The target is dihydrofolate reductase from Desulfuromonadales.

Target sequence: MLISIIVAMAQNRVIGRDGDMPWHLPADLQRFKQITMGQTLLMGRKTYQSIGRPLPGRKTIILSRNPGFSVAGCRVVSTLVEGISACQTEQLFICGGEEVFRQALQLAEKIYLTELLQEVEGDTFFPQLPTGHFHASHSEELVDNDQPCRYSILEKITTRA

Starting nanobody, numbered sequentially along its chain: QVQLQESGGGLVQAGGSLRLSCAASGTNRRISRMGWYRQAPGKEREFVATIRRSGSTKYADSVKGRFTISRDNAKNTVYLQMNSLKPEDTAVYYCAVTLGIYDLTEYWGQGTQVTVSS

This is the structural model for those sequences.
């Protein structure tokens, strides 16, 4: 089972503002769907609330420390490790928010990263990557809804030999 | 199911102003993006303006500086203030929304007619 992060961020690393993504990138949304279809999404409770339903064709695991929190059709877990253990698909995609990303960077093997090449005001951020831990196996520049972006696939540099 | 009700259309002289409204009902989900589109007779539907829950906006070049989009999140309502109207702004104006930050489904209103006379 492969643990991946999937994220879109602005040039100043903003990932959200007031429970929303402060941009509209329709090609990126289609790519998110294509990459994650048939797999499992893991997210924090606030990210789930911003989506508002389980996305069709994907299993949903919600990370919440509130023992009373439940959502029909979703698995609710209290730790990231519990969420990883509950995944029954070939890939687990961690898709936010900020605190869940921070924990996931220690475990993720791949990062699907879209960068909007402008600064945006926001209140949540994608954490800095640990230096020397990831390398780009794919990188391309593109324009999405008239906005310049960079799309990258980053893979963990393994030290096991 | 989400229902969208447009209002505020009508007949106006060139140079005049109109304010369109669109109220969304029938959902407890957050409305992430609200927008306006228009279709003139014999033409393809075209983008006019969009606004996100965060306040981020985008406008078609043909309306920049003349049209202003705004929203009232408490009322789930989006507005389009149309100033300095021209005969080429004549169209049926449609409201459209999306509910979630990763949800591709769009919901559309039935439209309201705007007619700008010379």
């Amino acid at each position: 089972m492969l643990i991946s992060i999937i994220v879109a961020m602005a040039q100043n690393r903003v990932i959200g503002r007031d429970g929303d993504m402060p941009w509209h990138l329709p090609a990126d949304l289609q790519r998110f769907k294509q990459i994650t279809m048939g797999q499992t999404l893991l997210m924090g409770r606030k990210t789930y609330q911003s989506i508002g339903r389980p996305l069709p064709g994907r299993k949903t695991i919600i990370l919440s420390r509130n023992p009373g929190f439940s959502v029909a059709g979703c698995r609710v877990v209290s730790t990231l490790v519990e969420g990883i253990s509950a995944c029954q698909t070939e890939q687990l995609f961690i898709c936010g928010g900020e605190e869940v990303f921070r924990q996931a960077l220690q475990l993720a093997e791949k990062i699907y990263l879209t960068e909007l090449l402008q600064e945006v005001e926001g209140d949540t951020f994608f954490p800095q990557l640990p230096t020397g831990h990831f390398h780009a196996s794919h990188s391309e520049e593109l324009v999405d809804n008239d906005q310049p972006c960079r799309y990258s696939i980053l893979e963990k540099i393994t030290t096991r030999a | 199911q989400v229902q969208l009700q447009e209002s505020g259309g009508g007949l106006v002289q060139a140079g005049g102003s109109l304010r369109l409204s669109c109220a969304a009902s029938g959902t407890n989900r957050r409305i992430s993006r609200m927008g306006w589109y228009r279709q003139a007779p014999g033409k393809e539907r075209e983008f006019v303006a969009t606004i996100r829950r965060s306040g981020s906006t985008k406008y078609a070049d043909s309306v920049k500086g003349r049209f202003t989009i705004s929203r009232d999140n408490a009322k789930n309502t989006v507005y389009l203030q149309m100033n300095s109207l021209k005969p080429e702004d004549t169209a049926v104006y449609y409201c459209a929304v999306t509910l979630g930050i990763y949800d591709l489904t769009e919901y559309w209103g039935q439209g309201t007619q705007v007619t700008v006379s010379s």

All structures and binding outcomes here are computed predictions, and none has been checked by experiment.

## Candidate 1: S54T

What happens when S54T adds a methyl group to a serine in the binder's CDR2 loop?

The substitution is predicted to be harmful. In the starting design, Ser54 rests against the target's Arg17, Asp20 and Pro22, and hydrogen-bonds to Asp20 through both backbone and side chain. Thr54 only grazes these residues, and the binder's neighbouring Arg53 stops packing against Asp20.

New contacts elsewhere, including a hydrogen bond from binder Ser32 to Asp20, do not compensate. Threonine keeps the hydroxyl, so its branched shape may be what fits this spot poorly. The starting design remains the running best.

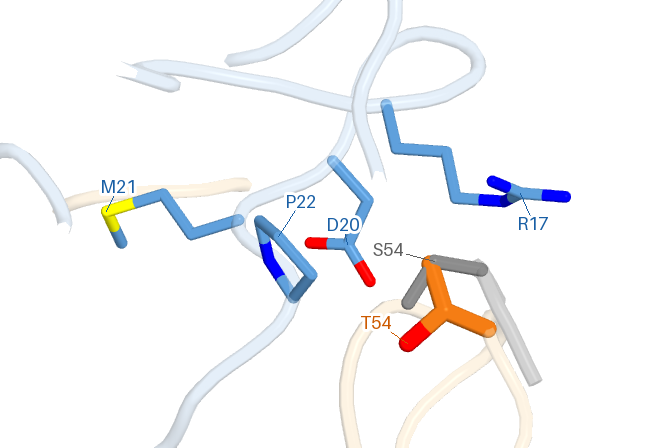
S54T is shown with the old side chain in gray, the new one in orange, and target Arg17, Asp20, Met21 and Pro22 in blue. The close-ups each come from a single predicted structure, whose polar contacts are dashed; the discussion ignores those that don't recur across predictions.

## Candidate 2: Y102W

How does the design fare with a larger aromatic ring in CDR3, through Y102W?

This candidate is expected to be a weaker binder than the running best. Tyr102 sits in a hydrophobic patch formed by the target's Met21, Leu29, Phe32, Ile51 and Leu55. Tryptophan keeps Met21, Phe32 and Ile51, but trades Leu29 and Leu55 for Thr47 and Cys95. Both rings can pack against nonpolar surfaces, so the difference may lie in how well their shapes match the patch. Tyr102 stays.

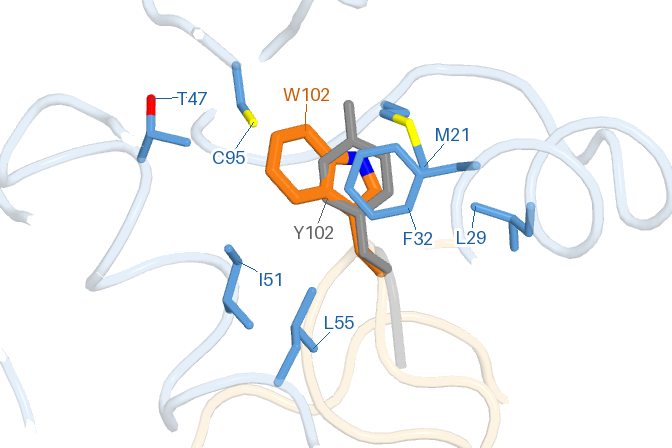
Y102W is shown among target Met21, Leu29, Phe32, Thr47, Ile51, Leu55 and Cys95.

## Candidate 3: S54V and Y102F

What if both positions lose their hydroxyls, with S54V in CDR2 and Y102F in CDR3?

Together they are predicted to be harmful. Val54 still lies against the target's Arg17, Asp20 and Pro22, but the hydrogen bonds to Asp20 give way to a backbone bond with Arg17. Phe102 holds on to target Met21, Phe32 and Ile51 while losing Leu29 and Leu55. Either substitution could account for the decline, and neither is carried forward.

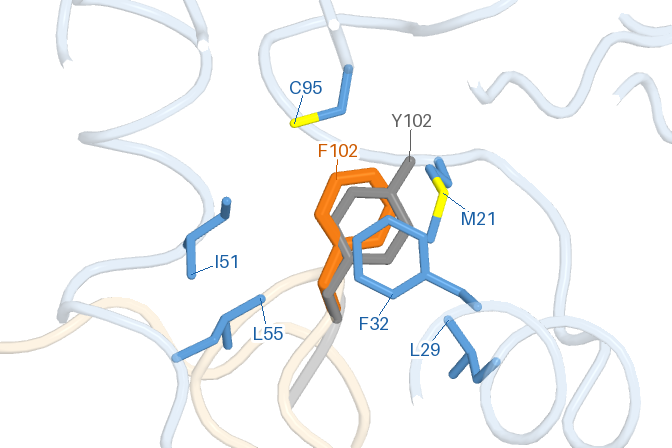
Y102F appears with target Met21, Leu29, Phe32, Ile51, Leu55 and Cys95.

## Candidate 4: R29L and Y102F

What comes of pairing Y102F with R29L, in CDR1?

The result is expected to be a far weaker binder. In the running best, the binder's Arg29 hydrogen-bonds to the backbone of target Ile51 and lies along target Gly52 and Arg53. A leucine side chain cannot make that bond.

The candidate cannot be placed reliably on the target, so its contacts are unknown. Y102F also appears in the milder setback of candidate 3, which casts suspicion on R29L without isolating it. The pair is dropped.

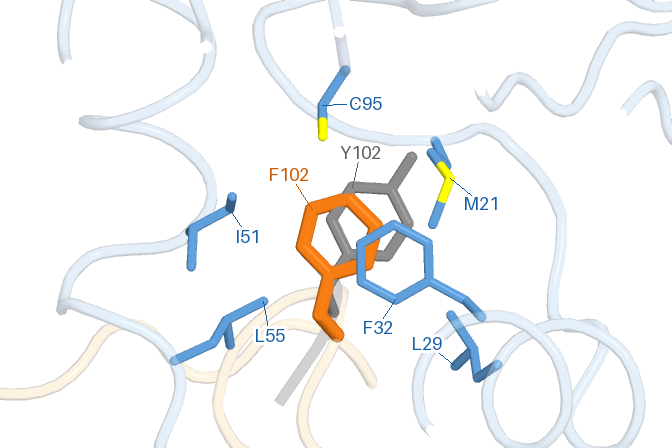
Y102F is drawn beside target Met21, Leu29, Phe32, Ile51, Leu55 and Cys95.

## Candidate 5: R52I and I101T

What is the effect of removing a charge from CDR2 with R52I while adding a hydroxyl to CDR3 with I101T?

The pair is predicted to be helpful, and this candidate becomes the running best. The binder's Arg52 forms a salt bridge with target Asp20 and hydrogen bonds to the backbone of Met21 and Trp23. Ile52 gives these up and settles against the rings of target Pro22, Trp23 and His24.

Thr101 packs less widely than isoleucine, but it keeps the contact with target Met21 and the backbone-to-backbone bond with Ser50, and adds a side-chain hydrogen bond to that serine. Elsewhere, binder Asp103 gains contact with target Leu55 and binder Leu104 with target Gln30, while binder Ser54 lets go of Asp20.

A nonpolar side chain beside rings and a hydroxyl beside a serine are both plausible matches, but their contributions cannot be separated.

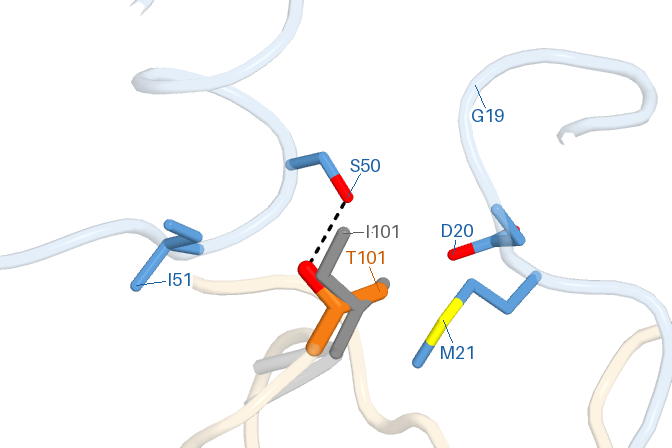
I101T is shown near target Gly19, Asp20, Met21, Ser50 and Ile51.

## Candidate 6: G100W

How does CDR3 respond when G100W replaces the smallest residue with the largest?

The substitution is predicted to be very harmful. Gly100 only brushes the target's Ser50 and Ile51, yet with tryptophan there the prediction finds no dependable binding arrangement. There may be no room for a side chain, or the loop may need a backbone shape that glycine adopts most easily. A residue can matter even when it makes little contact, and the running best keeps Gly100.

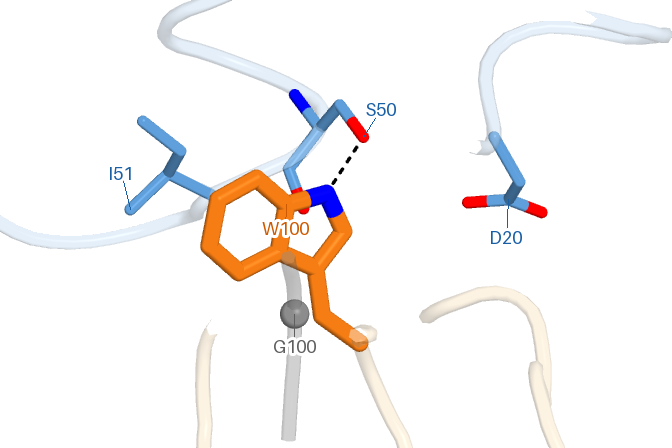
G100W appears alongside target Asp20, Ser50 and Ile51.

## Candidate 7: R29P and G100M

What follows from combining R29P in CDR1 with G100M in CDR3?

A much weaker binder is expected, and the running best is unchanged. Proline removes the arginine side chain that bonds to the backbone of target Ile51, and it also constrains the loop. Methionine is more flexible than tryptophan but still adds bulk near target Ser50 and Ile51. With no trustworthy model of the complex, either explanation remains possible.

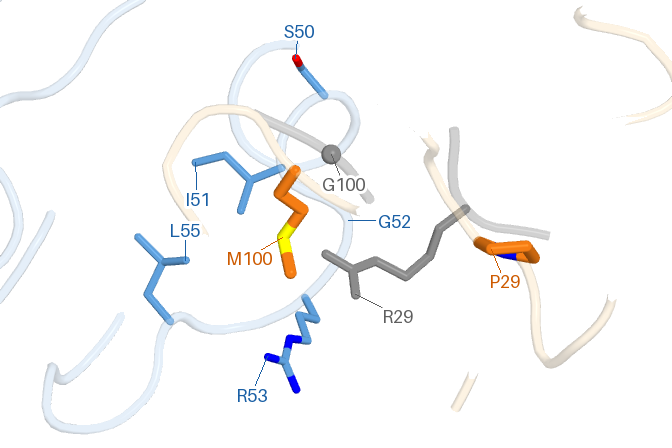
G100M and R29P are shown with target Ser50, Ile51, Gly52, Arg53 and Leu55.

## Candidate 8: G100S and D103L

Where do G100S and D103L, both in CDR3, take the design?

They are predicted to be very harmful and are set aside. In the running best, Asp103 forms a salt bridge with the target's Arg53 and touches its Leu55. Leucine could suit the nonpolar neighbour but cannot pair with the charge, while even a small serine restricts the backbone more than Gly100 does. The candidate's position on the target is uncertain, and the pairing leaves open whether serine alone would be tolerated.

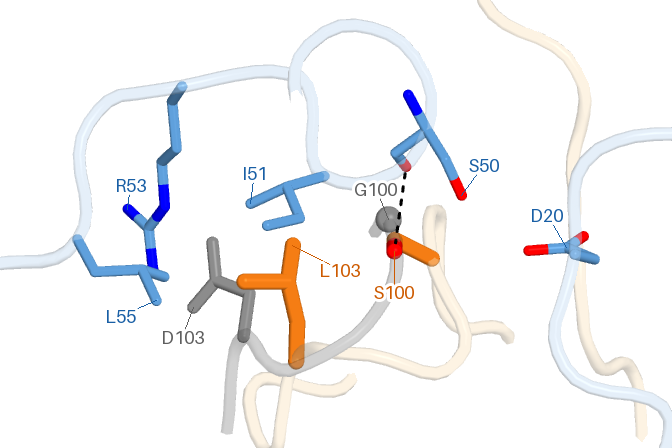
D103L and G100S are drawn with target Asp20, Ser50, Ile51, Arg53 and Leu55.

## Candidate 9: R29K and L104Y

What happens when R29K swaps one positive residue for another in CDR1 and L104Y adds a ring to CDR3?

This candidate is expected to be a far weaker binder, with no reliable placement on the target. Lysine is shorter than arginine and lacks its flat guanidinium group, so it may not reproduce the contacts with target Ile51, Gly52 and Arg53. Binder Leu104 lies against target Leu29, Gln30 and Lys33, where tyrosine could be too bulky. Both explanations are inferences, and neither substitution is kept.

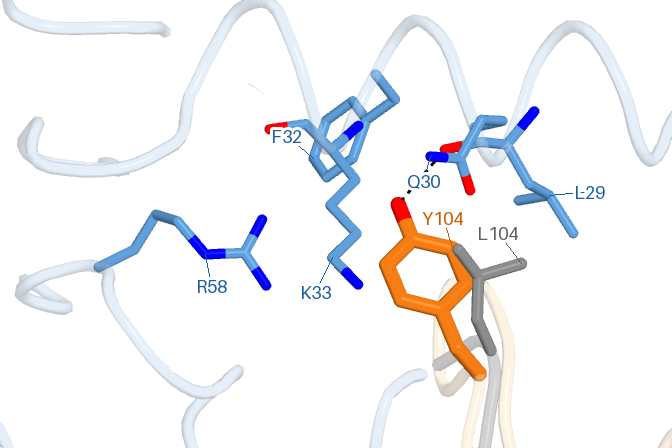
L104Y is shown beside target Leu29, Gln30, Phe32, Lys33 and Arg58.

## Candidate 10: R29V and I52R

What if R29V takes an arginine out of CDR1 while I52R returns one to CDR2?

The combination is predicted to be very harmful. Valine cannot supply the side-chain bond to the backbone of target Ile51, and the reversion removes the isoleucine that sits against target Pro22, Trp23 and His24. No convincing complex emerges. Because Arg52 is compatible with a defined interface in the starting design, R29V is the likelier main cause. The running best stands.

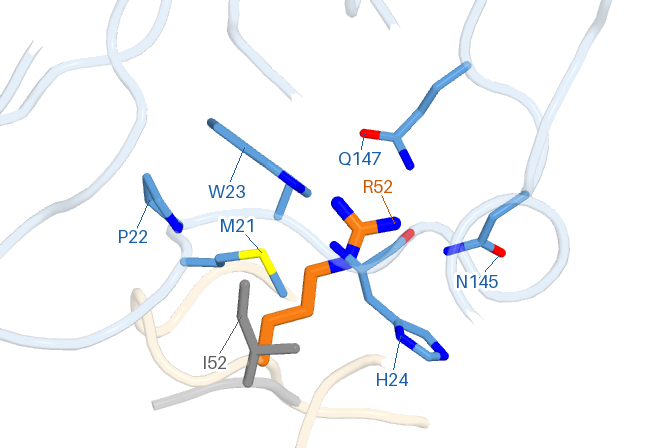
I52R is overlaid on the earlier design's pose, near target Met21, Pro22, Trp23, His24, Asn145 and Gln147.

## Candidate 11: R30A and Y102N

How does the binder fare with smaller side chains from R30A in CDR1 and Y102N in CDR3?

It is expected to be a much weaker binder, so both substitutions are discarded. In the running best, Arg30 hydrogen-bonds to the backbone of target Asp18 and Gly19 and forms a salt bridge with Asp20. Alanine can do neither. Asparagine puts a small polar group where Tyr102 meets the target's nonpolar Met21, Leu29, Phe32 and Ile51. The modelled complex is too uncertain to show which loss matters more.

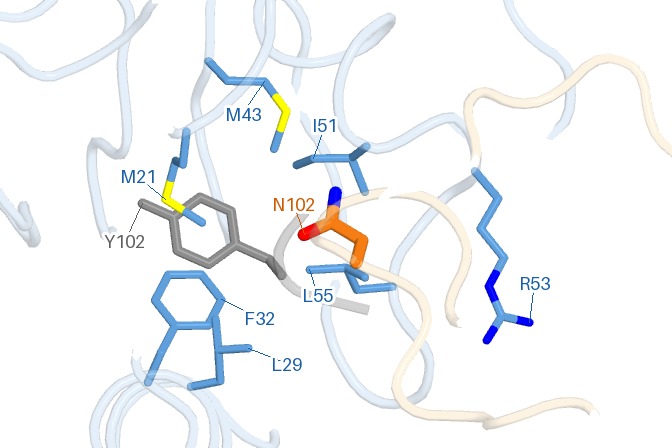
Y102N is superimposed on the earlier design's pose, among target Met21, Leu29, Phe32, Met43, Ile51, Arg53 and Leu55.

## Candidate 12: L104I

What does moving a side-chain branch do, as L104I does in CDR3?

The substitution is predicted to be helpful, and it joins R52I and I101T in the running best. Ile104 keeps leucine's contacts with Leu29 and Lys33 on a target helix but loses Gln30. Nearby, binder Thr101 now packs against target Ser50, while binder Tyr102 loses touch with target Leu29.

These contacts do not clearly explain the gain. One possibility is that branching closer to the backbone settles the loop while preserving a nonpolar side chain of the same size.

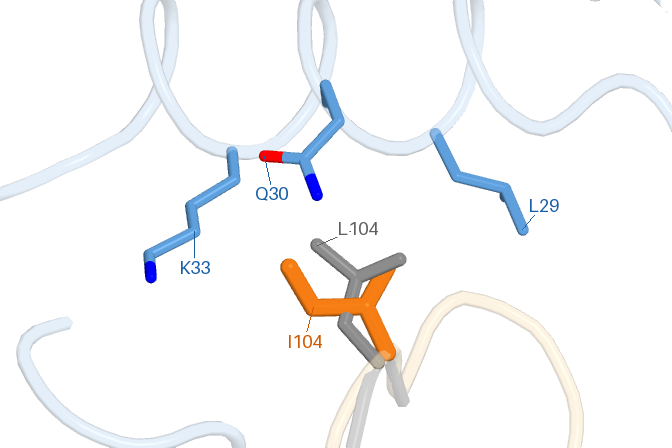
L104I appears next to target Leu29, Gln30 and Lys33.

## Candidate 13: I52M and Y107R

What results from I52M in CDR2 together with Y107R in CDR3?

A weaker binder is expected, and the pair is not kept. Ile52 contacts the target's Trp23 and His24, whereas methionine retains only Trp23. Tyr107 scarcely reaches target Arg53, and its replacement brings a positive charge close to that arginine.

Binder Ser32 and Ser54 gain contacts, but hydrogen bonds are lost from binder Arg30 to target Asp18 and from binder Lys58 to target Asn145. Reduced packing at position 52 and charge repulsion at 107 could each contribute.

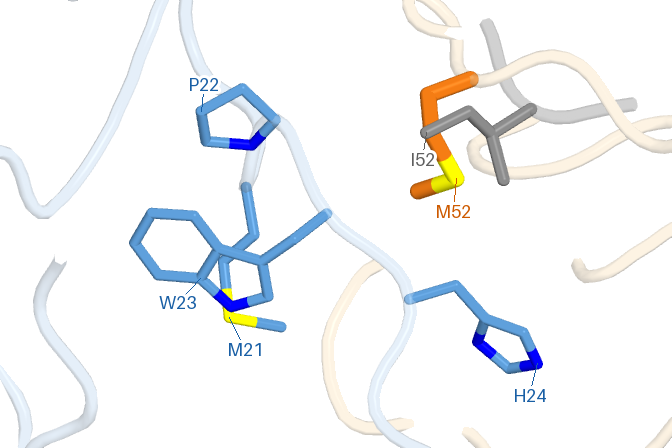
I52M is drawn with target Met21, Pro22, Trp23 and His24.

## Candidate 14: R29F

What does an aromatic ring in CDR1 do when R29F is made alone?

It is predicted to be very harmful, leaving no dependable model of the complex. Binder Arg29 lies close to the target's Arg53, so removing its charge might seem to relieve repulsion. However, phenylalanine also forfeits the hydrogen bond to the backbone of target Ile51.

This candidate isolates position 29 and agrees with the paired leucine, proline, lysine and valine substitutions. Arginine's reach and hydrogen-bonding geometry probably outweigh the nearby like charge, and Arg29 stays.

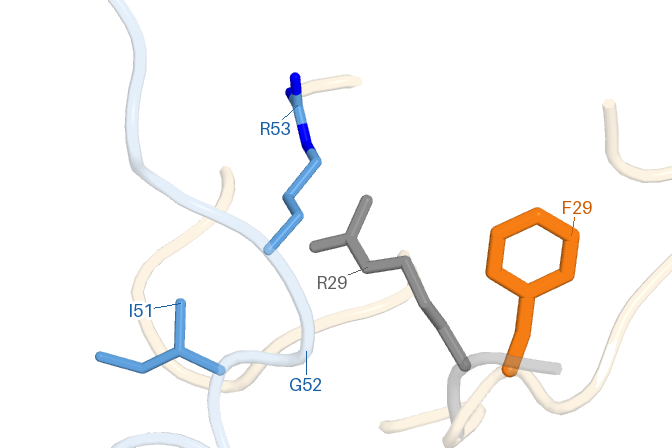
R29F is shown beside target Ile51, Gly52 and Arg53.

## Candidate 15: G100I and I104D

How does CDR3 take the combination of G100I and I104D?

This candidate is expected to be a far weaker binder and does not replace the running best. Isoleucine adds bulk near target Ser50 and Ile51, at a position where every replacement of glycine accompanies a large decline. Aspartate might pair with target Lys33, but it would also put a charge beside the nonpolar Leu29 that Ile104 covers. No reliable structure is available to separate these effects.

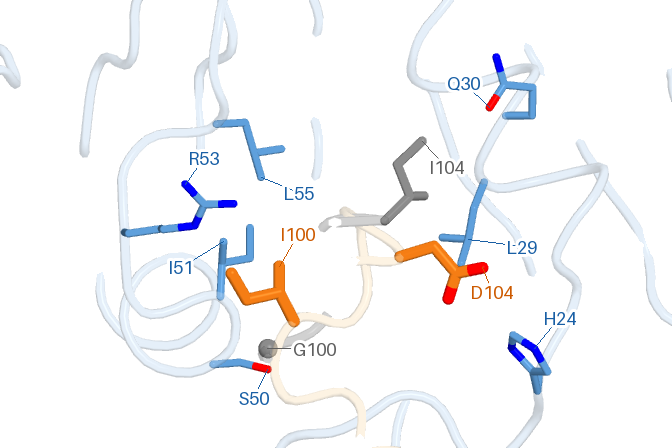
I104D and G100I appear with target His24, Leu29, Gln30, Ser50, Ile51, Arg53 and Leu55.

## What the predictions favor

The overall best is candidate 12, which carries R52I, I101T and L104I. Its interface is confidently modelled, and it is expected to be a stronger binder than the starting design.

Final sequence: QVQLQESGGGLVQAGGSLRLSCAASGTNRRISRMGWYRQAPGKEREFVATIIRSGSTKYADSVKGRFTISRDNAKNTVYLQMNSLKPEDTAVYYCAVTLGTYDITEYWGQGTQVTVSS

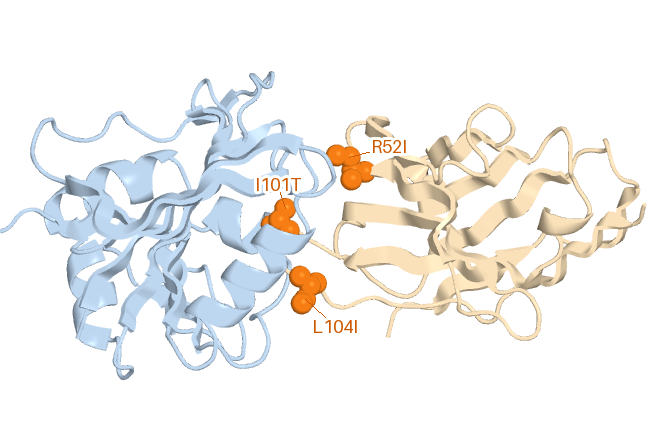
The whole final complex is shown with the target in pale blue, the binder in pale orange, and the side chains from R52I, I101T and L104I as orange spheres.

Along the target's loops, the predictions favor long, positive binder side chains that can donate hydrogen bonds. Arg29, which reaches the backbone of target Ile51, has the clearest support. Binder Arg30 engages target Asp18, Gly19 and Asp20, while binder Arg33 meets His24 and Lys58 meets Asn145 and Asp146, although Arg33 and Lys58 are never varied.

In CDR3, they favor glycine at 100, tyrosine at 102 against target Met21, Phe32 and Ile51, and isoleucine at 104 against target Leu29 and Lys33. Binder Asp103 supplies a negative partner for target Arg53. A nonpolar Ile52 beside target Trp23 and His24 and a hydrogen-bonding Thr101 beside target Ser50 are supported as a pair.

The predictions argue against replacing the binder's Arg29, adding bulk at Gly100, enlarging Tyr102 to tryptophan or branching Ser54. With less certainty, since the evidence comes from paired substitutions, they also discourage removing the charge at 30 or 103, placing an aromatic or acidic residue at 104, and adding a positive charge at 107.